User: The target is a DUF2690 domain-containing protein from Streptomyces: MAVHRLPRLLAGTLAVLALGVTAPAEASTQAAAAPACKGASCNGKNPNTTGCDKDAVTPAGAVARSAGGGPAVQMRYSKKCNAVWARFESAANSSWRGKLEIKNGKPYVFHASPNYPAYTKMVNAGLATRPCVEHYDGAGGSWACTEKWY

The starting antibody Fv is: VH: QVQLQQSGPRLVRPSQTLSLTCAISGDSVSTEGAKWSWIRQSPSRGLEWLGRTYLNGKWKNDYAVSVKSRITVNPDTSRNQFTLQLNSVTPEDTALYYCARGGKDKSEKLKFKLYWGQGTLVTVSS VL: QSALTQPASVSGSPGQSITISCTGTSSDDIRIDPASWYQQHPDKAPKVLLYEVSDRPSGVSSRFSGSKSGNTASLTISGLQAEDQADYHCSSFTNDNIQVFGGGTKLTVL

Modelled complex:
């Protein structure tokens, strides 16, 4: 169980009602968003709804591309949430697939979307991971992964 | 037009290695996007994919879990062919063996190309 | 035990439409899989009818169509003809690009 610094004061709200609710309003008034999760507590959570995507960066070299071209898959990292996930850099036909490969673990595999840059759920950044991409055709795909684990 | 011509023995004794060859004409075993597979068929198991080899930056292999410890599929670029080696065979390996070329080539990215060899019936028996 | 489940047999009369189902699991990326359908006449190698669920190679009759709903792909043969009597196999790939086949469906044209 990873120990995380949760925003301790989440449910600020009380000034609204003044009904003796002593929710820790102080945390809810912080200008910088406290992370909704950190490290292992982010496993399986959506980087958009948690807000972890707001400080996300792509580490140098953490981009997978197919030899024949096509959309790239980035590995995204949030320092605030200490979490990673995979993301297509653009919308693309659903015959393109990506994955976040997790060393000694089950990968998160996902399809591109024609409507938005698709992405995976998060995993603890403490795990070794890497992005991969493939174009699935009638004979199956062929994963192109970064050589480096991150 | 791609053609696949199979060759190899039709009778193999138990515990020996089954070796089959698939010669390619009209294409190159090194063609990017091509996947070179072995598939077998028996009355009891139906169609069973065994494994494949293909070039994706480097030569790669994928093998069915059921045979992974005994199988090797290799390209032979100098003879433009690919091979199956299945070690330690038993009578349960008796089957009609097919080689197959799947995938799209670079210039016909949206077209599906699938070719099967003629089939080789291999009997594993004493 | 096939990773893909097909009915063992199906029958129909000439001129009718029939549908053959093929059901996979969500863990094998079923939205695209099973992706391919093959027709096999006795003593012949399988011939691809459809790939990527609904795409027909050049030379395959438009009487063969494919669709997918949830974890199930379907092959529909319209205007059934005597020569359609054959075995039909579905096929797909796992997330690790291992090809899998269904157990096959024998179509009888009555």
């Amino acid at each position: 169980m990873a120990v995380h610094r949760l925003p301790r004061l989440l449910a600020g709200t009380l000034a609204v009602l003044a009904l003796g609710v002593t929710a820790p309003a102080e945390a809810s008034t912080q200008a910088a968003a406290a992370p909704a999760c950190k490290g292992a507590s982010c496993n399986g959570k959506n980087p958009n709804t948690t807000g972890c995507d707001k400080d996300a960066v792509t580490p140098a070299g953490a981009v997978a591309r197919s030899a024949g071209g096509g959309p790239a898959v980035q590995m995204r990292y949030s320092k605030k949430c200490n979490a990673v996930w995979a993301r297509f850099e653009s919308a693309a036909n659903s015959s393109w697939r990506g994955k976040l490969e997790i060393k000694n673990g089950k990968p998160y595999v996902f399809h591109a979307s024609p409507n938005y840059p698709a992405y995976t759920k998060m995993v603890n950044a403490g795990l070794a991971t890497r992005p991969c991409v493939e174009h699935y055709d009638g004979a199956g795909g062929s994963w192109a992964c970064t050589e480096k684990w991150y | 037009q791609v053609q696949l011509q199979q060759s190899g023995p039709r009778l193999v004794r138990p515990s020996q290695t089954l070796s089959l060859t698939c010669a390619i004409s009209g294409d190159s075993v090194s063609t990017e996007g091509a996947k070179w597979s072995w598939i077998r068929q028996s009355p009891s198991r139906g169609l069973e994919w065994l494994g494949r080899t293909y070039l994706n930056g480097k030569w790669k292999n994928d093998y069915a879990v059921s045979v992974k410890s005994r199988i090797t599929v290799n390209p032979d670029t100098s003879r433009n062919q690919f091979t199956l080696q299945l070690n330690s065979v038993t009578p349960e390996d008796t089957a009609l063996y097919y080689c197959a070329r799947g995938g799209k080539d670079k210039s016909e990215k949206l077209k599906f190309k699938l070719y099967w060899g003629q089939g080789t019936l291999v009997t594993v028996s004493s | 035990q096939s990773a893909l489940t097909q009915p063992a047999s199906v029958s129909g009369s000439p001129g009718q439409s029939i549908t053959i189902s093929c059901t996979g699991t969500s863990s094998d990326d079923i939205r695209i899989d099973p992706a391919s359908w093959y027709q096999q006449h006795p003593d012949k190698a399988p011939k691809v009818l459809l790939y990527e669920v609904s795409d027909r190679p050049s030379g395959v009759s438009s009487r063969f169509s494919g669709s997918k709903s949830g974890n199930t792909a379907s092959l529909t043969i319209s205007g059934l003809q005597a020569e359609d009597q054959a075995d039909y196999h579905c096929s797909s790939f796992t997330n690790d690009n291992i090809q899998v086949f269904g157990g096959g469906t024998k179509l009888t044209v009555l």

Where do they meet?

Model: Mainly along the target's glycine-rich loop from Tyr136 to Trp143, and at its strand residues Arg97, Val109 and Glu134. Every structure and binding effect described here is a computational prediction, not a measurement. Antibody residues are marked VH or VL and numbered sequentially along each chain.

User: What does VL Asp33Asn do?

Model: It is predicted to be highly advantageous and becomes the baseline. In CDR-L1, the aspartate only grazes target Tyr136, whereas asparagine hydrogen-bonds to target Arg97. Neighboring VL Ile32 gains backbone hydrogen bonds to target Arg97 and His111 and rests against Val109. The neutral amide may let this loop settle against the strands.

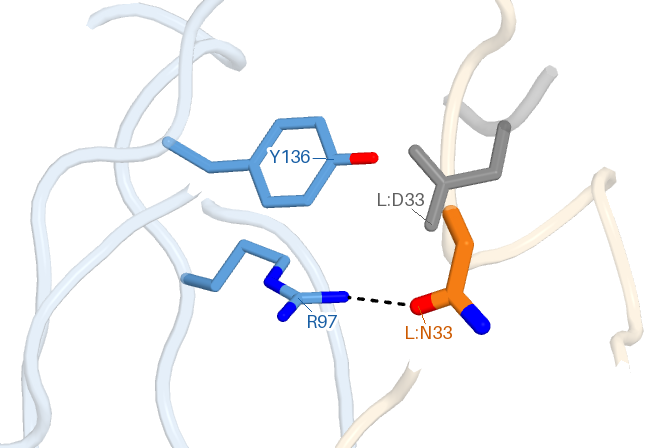
VL Asp33Asn, with the old side chain in gray, the new in orange, and target Arg97 and Tyr136 in blue. Throughout, dashed lines are the polar contacts of just the one model drawn; a bond that most other predictions lack is treated as absent in the text.

User: What about VL Ile32Tyr/Phe93His?

Model: The pair is expected to hurt badly. VL Ile32 holds those strand contacts, while VL Phe93 in CDR-L3 lies against target Tyr136, Ala139 and Gly140. No reliable complex emerges, so tyrosine's bulk and histidine's polarity are only possible causes.

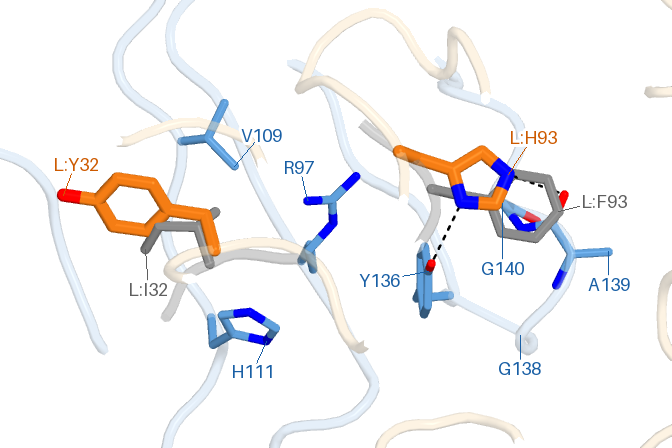
VL Ile32Tyr/Phe93His with target residues including Arg97, Val109, His111 and Tyr136.

User: And VL Pro34Val?

Model: This candidate is predicted to bind far more weakly. The CDR-L1 proline nestles against target His111 and Tyr136, with a backbone hydrogen bond to the latter. Valine lacks proline's ring and may reshape the loop, but its placement is too uncertain to tell.

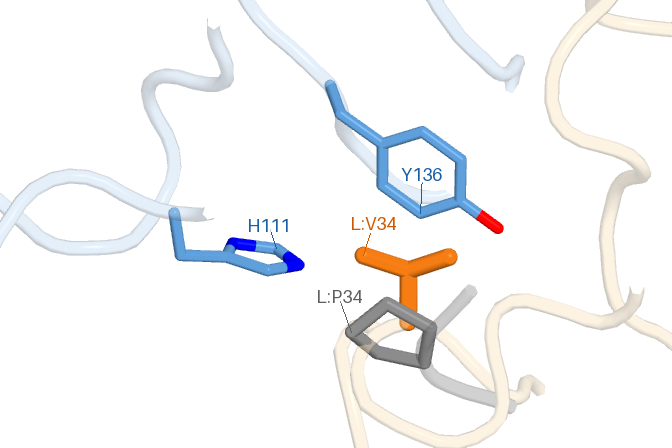
VL Pro34Val overlaid on the baseline pose, with target His111 and Tyr136.

User: How does VL Ile32Leu/Asn95Phe fare?

Model: It is predicted to be very damaging. Phenylalanine in CDR-L3 adds packing against target Arg97 and Trp143, but leucine keeps only the backbone bond to target His111, losing Arg97 and Val109. The added aromatic surface apparently cannot compensate, though either mutation could be responsible.

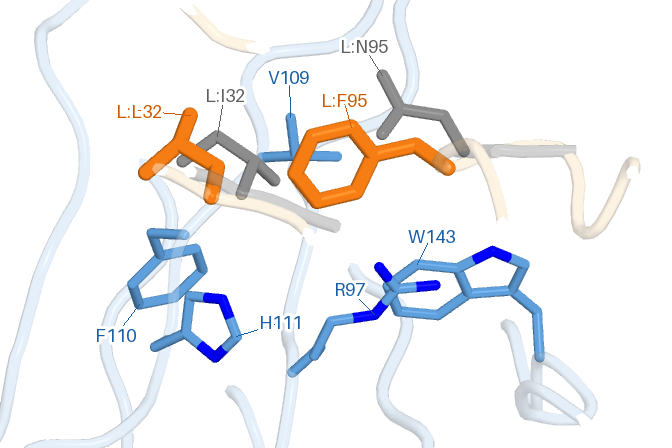
VL Ile32Leu/Asn95Phe beside target Arg97, Val109, His111 and Trp143.

User: What happens with VL Pro34Leu/Asn95Val?

Model: Much weaker binding is predicted. Leucine keeps target Tyr136 but loses His111, and valine retains the backbone bond to target Trp143 without the packing against Val109. The antibody shifts, and VL Ile32 lets go of target Arg97 and Val109.

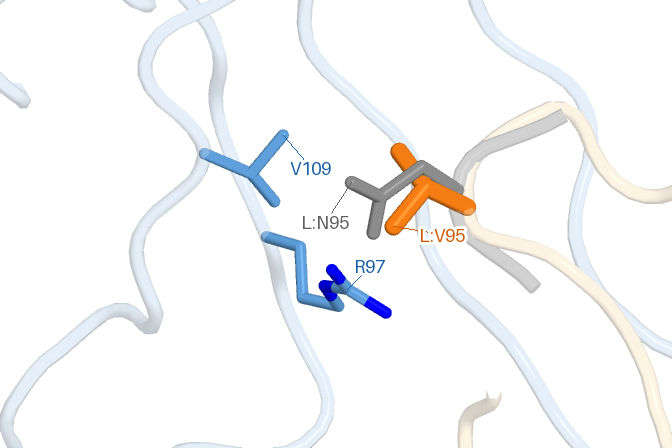
VL Asn95Val with target Arg97 and Val109.

User: And VL Pro34Leu alone?

Model: It is expected to hurt greatly. Leucine touches target Tyr136 and Gly140, giving up His111 and the backbone bond to Tyr136. The antibody moves, and new salt bridges, including VH Lys35 to target Asp137, do not appear to offset the losses.

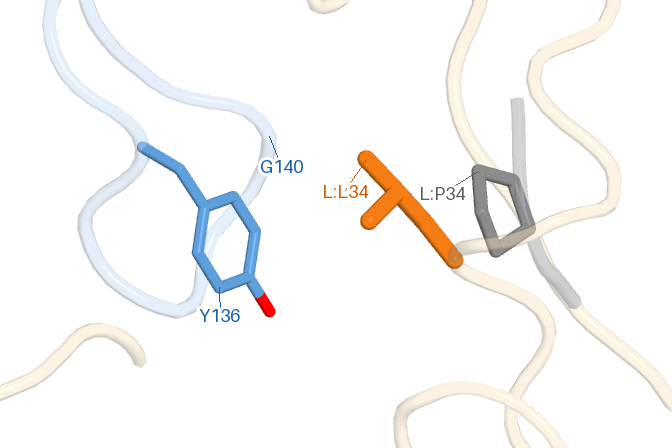
VL Pro34Leu with target Tyr136 and Gly140, the baseline overlaid on the new pose.

User: What does VL Asn97Tyr do?

Model: The mutation is predicted to be severely damaging. This CDR-L3 asparagine hydrogen-bonds to target Glu134 and the Gly141 backbone. A large ring probably cannot reproduce that compact polar bridge, and the candidate has no dependable position on the target.

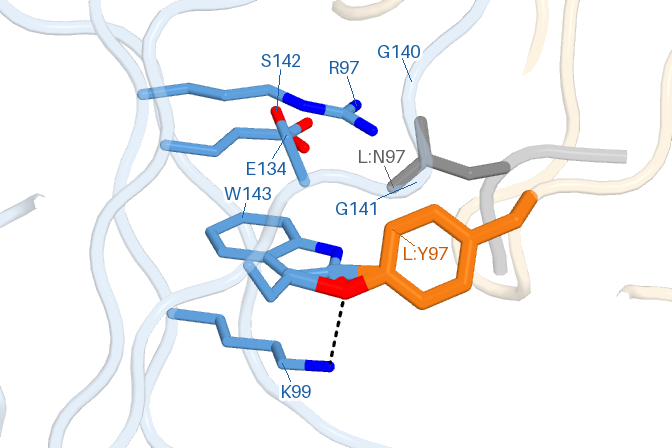
VL Asn97Tyr among target residues including Arg97, Glu134 and Gly141.

User: How about VL Tyr51Arg/Phe93Met?

Model: This pair is predicted to bind much more weakly, with no trustworthy arrangement. Framework VL Tyr51 rests on target Gly138, and VL Phe93 covers the same loop. Flat rings may suit its exposed backbone better than flexible chains do.

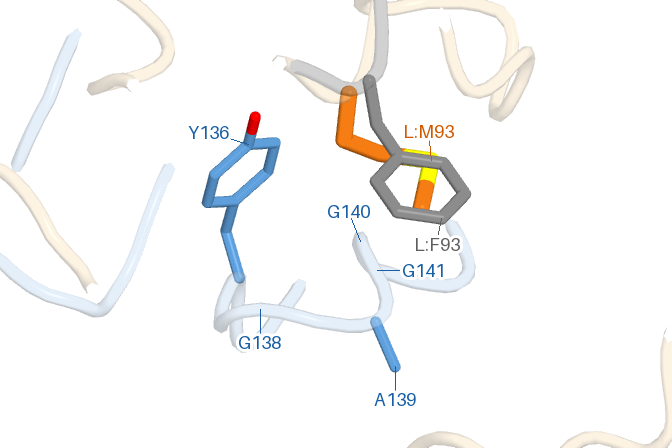
VL Phe93Met overlaid on the baseline pose, with target Tyr136 and Gly138 through Gly141.

User: And VL Pro34Leu/Tyr51Glu?

Model: It is expected to hurt. Leucine touches only target Tyr136, and glutamate loses tyrosine's contact with target Gly138. The shifted antibody gains salt bridges but brings VL Arg31 near target Arg97, where like charges may repel.

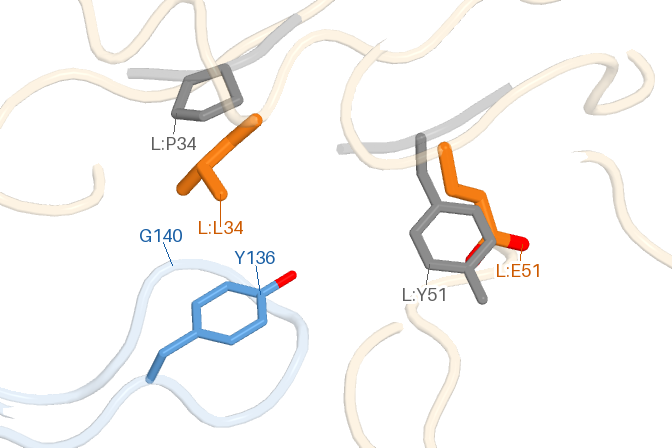
VL Pro34Leu/Tyr51Glu with target Tyr136 and Gly140, the baseline overlaid on the new pose.

User: What of VH Lys104Tyr/VL Pro34Leu?

Model: Together they are predicted to be highly damaging. The CDR-H3 lysine only brushes target His135 and Asp137. The new contacts cannot be assigned reliably, and the leucine is already unfavorable alone on this baseline, so tyrosine's role is unclear.

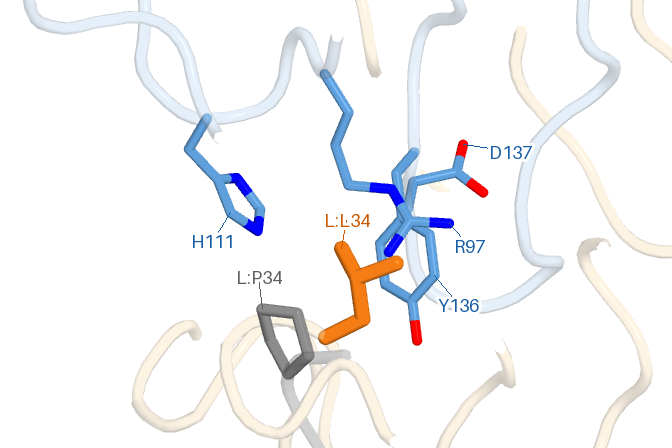
VL Pro34Leu overlaid on the baseline pose, with target Arg97, His111, Tyr136 and Asp137.

User: What does VL Thr94Asn change?

Model: The candidate is predicted to bind more weakly. Either residue in this CDR-L3 position merely skims target Arg97, so direct contacts do not explain it. Elsewhere contacts rearrange, with VL Pro34 losing its backbone bond to target Tyr136.

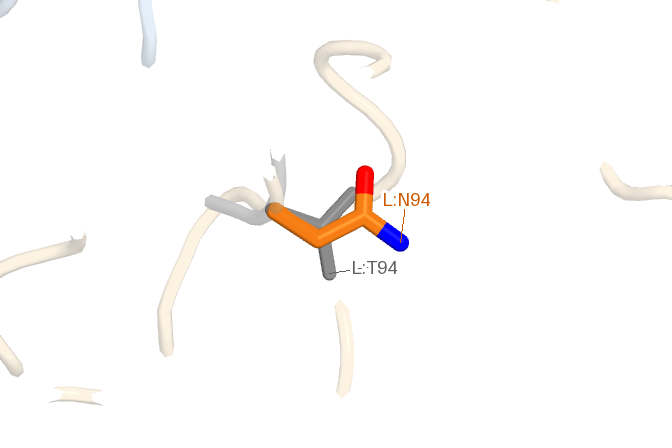
VL Thr94Asn, with no target residue close enough to draw.

User: And VL Arg31Asp/Asn95Val?

Model: This pair is expected to help, and both mutations join the baseline. Valine preserves asparagine's packing against target Val109 and backbone bond to Trp143. VL position 31 in CDR-L1 still only grazes target His111. The contacts reveal little, although valine may suit its nonpolar neighbor and aspartate may suit nearby target Arg97.

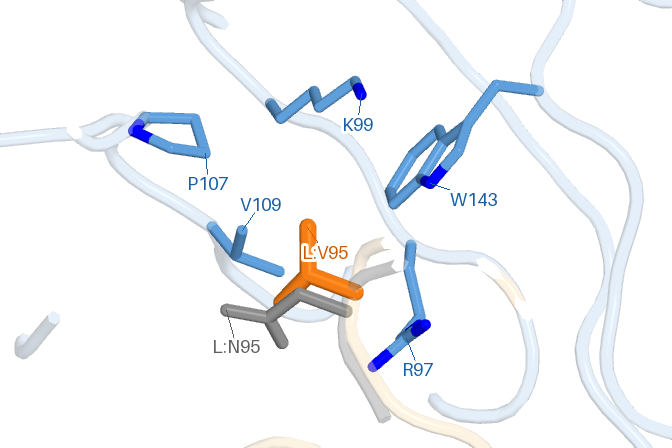
VL Asn95Val with target residues including Arg97, Val109 and Trp143.

User: How does VH Phe112Ile/VL Phe93Tyr compare?

Model: It is predicted to bind far more weakly, and no clear binding mode results. VH Phe112 in CDR-H3 covers target Asp137 through Ala139, while VL Phe93 meets the same loop. Losing one ring or adding a hydroxyl to the other could spoil that fit.

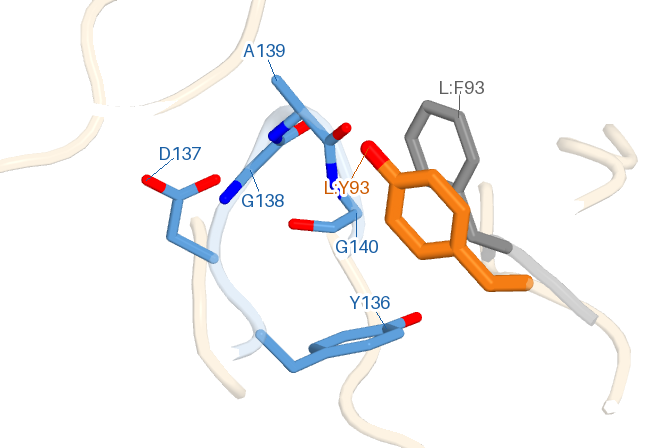
VL Phe93Tyr overlaid on the baseline pose, with target Tyr136 through Gly140.

User: What about VH Leu110Lys/VL Pro34Leu?

Model: The combination is predicted to be damaging. VH position 110 in CDR-H3 makes no stable target contact either way. The VL leucine trades target His111 for Gly140 and loses the backbone bond to Tyr136, while VL Ile32 slips from target Arg97 and Val109.

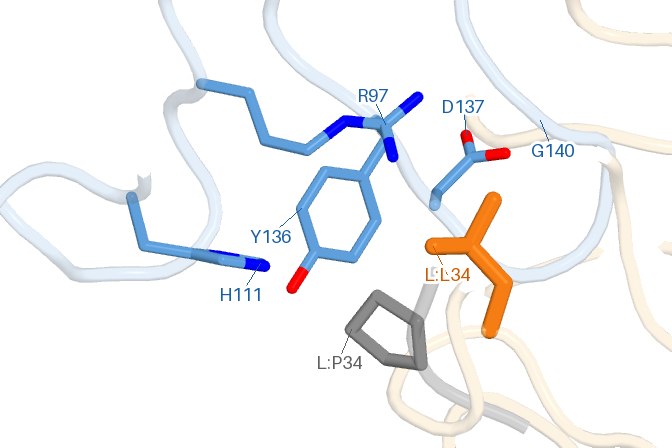
VL Pro34Leu near target residues including His111, Tyr136 and Gly140.

User: How does VH Tyr54Glu/VL Tyr51Trp fare?

Model: This candidate is expected to hurt badly. VH Tyr54 in CDR-H2 leans on target Ser142 and hydrogen-bonds to it, while VL Tyr51 meets target Asp137 and Gly138. Glutamate may forfeit the ring's packing and tryptophan may be too large, but the complex is too uncertain to show either.

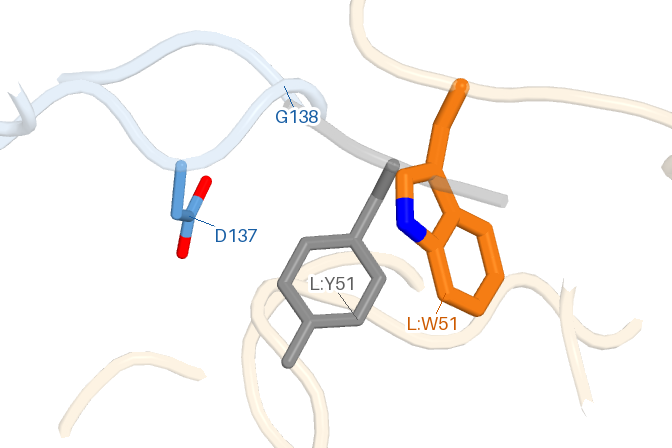
VL Tyr51Trp with target Asp137 and Gly138.

User: And VL Pro34Leu/Asp55Lys?

Model: It is predicted to bind more tightly and becomes the baseline. In CDR-L2, lysine hydrogen-bonds to target Ser95, where aspartate has no lasting contact. Leucine now lies against target Arg97 and Tyr136. VL Ile32 loses its strand contacts, but VL Asp31 forms a salt bridge with target Arg97, and both it and VL Asn33 hydrogen-bond to target His111. Leucine's effect seems to depend on its partners, though no candidate isolates the lysine.

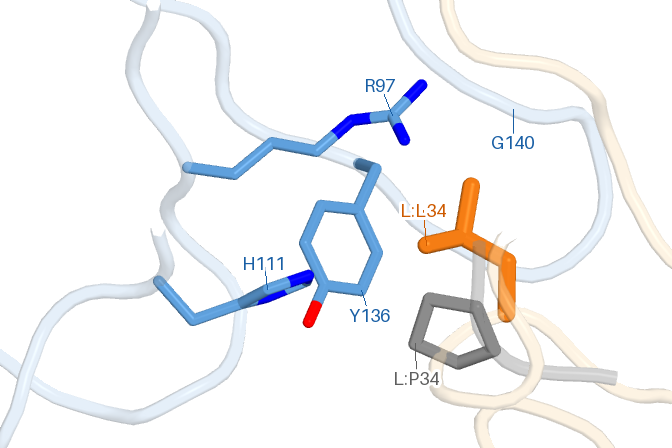
VL Pro34Leu with target Arg97, His111, Tyr136 and Gly140.

User: What does VL Leu34Thr/Glu52Phe do?

Model: Far weaker binding is predicted. Threonine makes a backbone bond to target Tyr136 but loses the packing against Arg97. In CDR-L2, phenylalanine touches target Ser94, Ser95 and Tyr136 without glutamate's hydrogen bond to Ser95, and VL Lys55 loses its bond there too. That serine may prefer polar partners, though either mutation could be responsible.

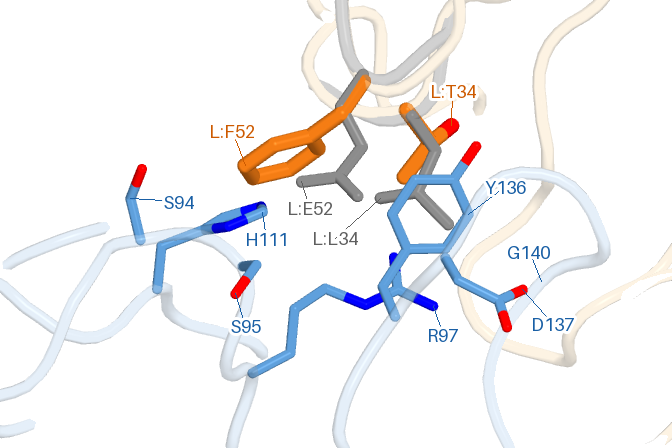
VL Leu34Thr/Glu52Phe with target residues including Ser94, Ser95, Arg97 and Tyr136.

User: Which candidate is best overall?

Model: The one carrying VL Arg31Asp/Asp33Asn/Pro34Leu/Asp55Lys/Asn95Val, predicted to bind far more tightly than the start: VH: QVQLQQSGPRLVRPSQTLSLTCAISGDSVSTEGAKWSWIRQSPSRGLEWLGRTYLNGKWKNDYAVSVKSRITVNPDTSRNQFTLQLNSVTPEDTALYYCARGGKDKSEKLKFKLYWGQGTLVTVSS VL: QSALTQPASVSGSPGQSITISCTGTSSDDIDINLASWYQQHPDKAPKVLLYEVSKRPSGVSSRFSGSKSGNTASLTISGLQAEDQADYHCSSFTVDNIQVFGGGTKLTVL

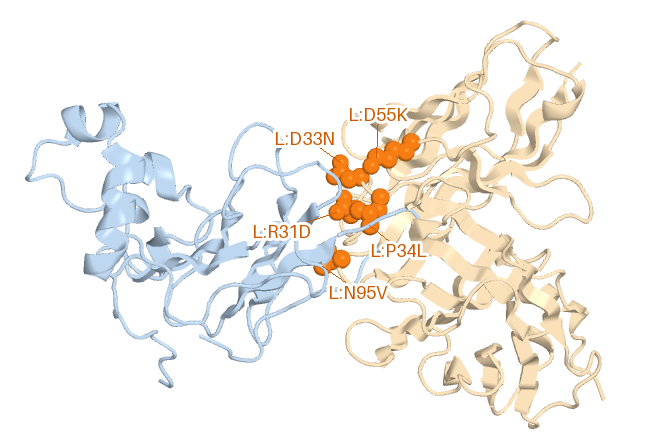
The final complex, with the target in pale blue, the antibody in pale orange, and side chains that differ from the start as orange spheres.

User: What does this target want from a binder?

Model: The predictions favor aromatic rings against its glycine-rich loop, from VH Tyr54 and Phe112 and VL Tyr51 and Phe93, although these change only in paired mutations. They favor hydrogen bonds to that loop from VH Arg52 and Asn56, and a small amide at VL position 97 that also reaches target Glu134. Near target Arg97 and His111, they favor acidic VL Asp31 and neutral VL Asn33. Compact VL Val95 suits target Val109, and polar VL Glu52 and Lys55 suit target Ser95.

They argue against bulk at VL position 97, asparagine at VL position 94, and replacing the loop-facing rings, even with other aromatics. VL position 34 depends on context: proline is preferred in most comparisons, and leucine comes out ahead only in the candidate that also carries VL Asp31, Lys55 and Val95.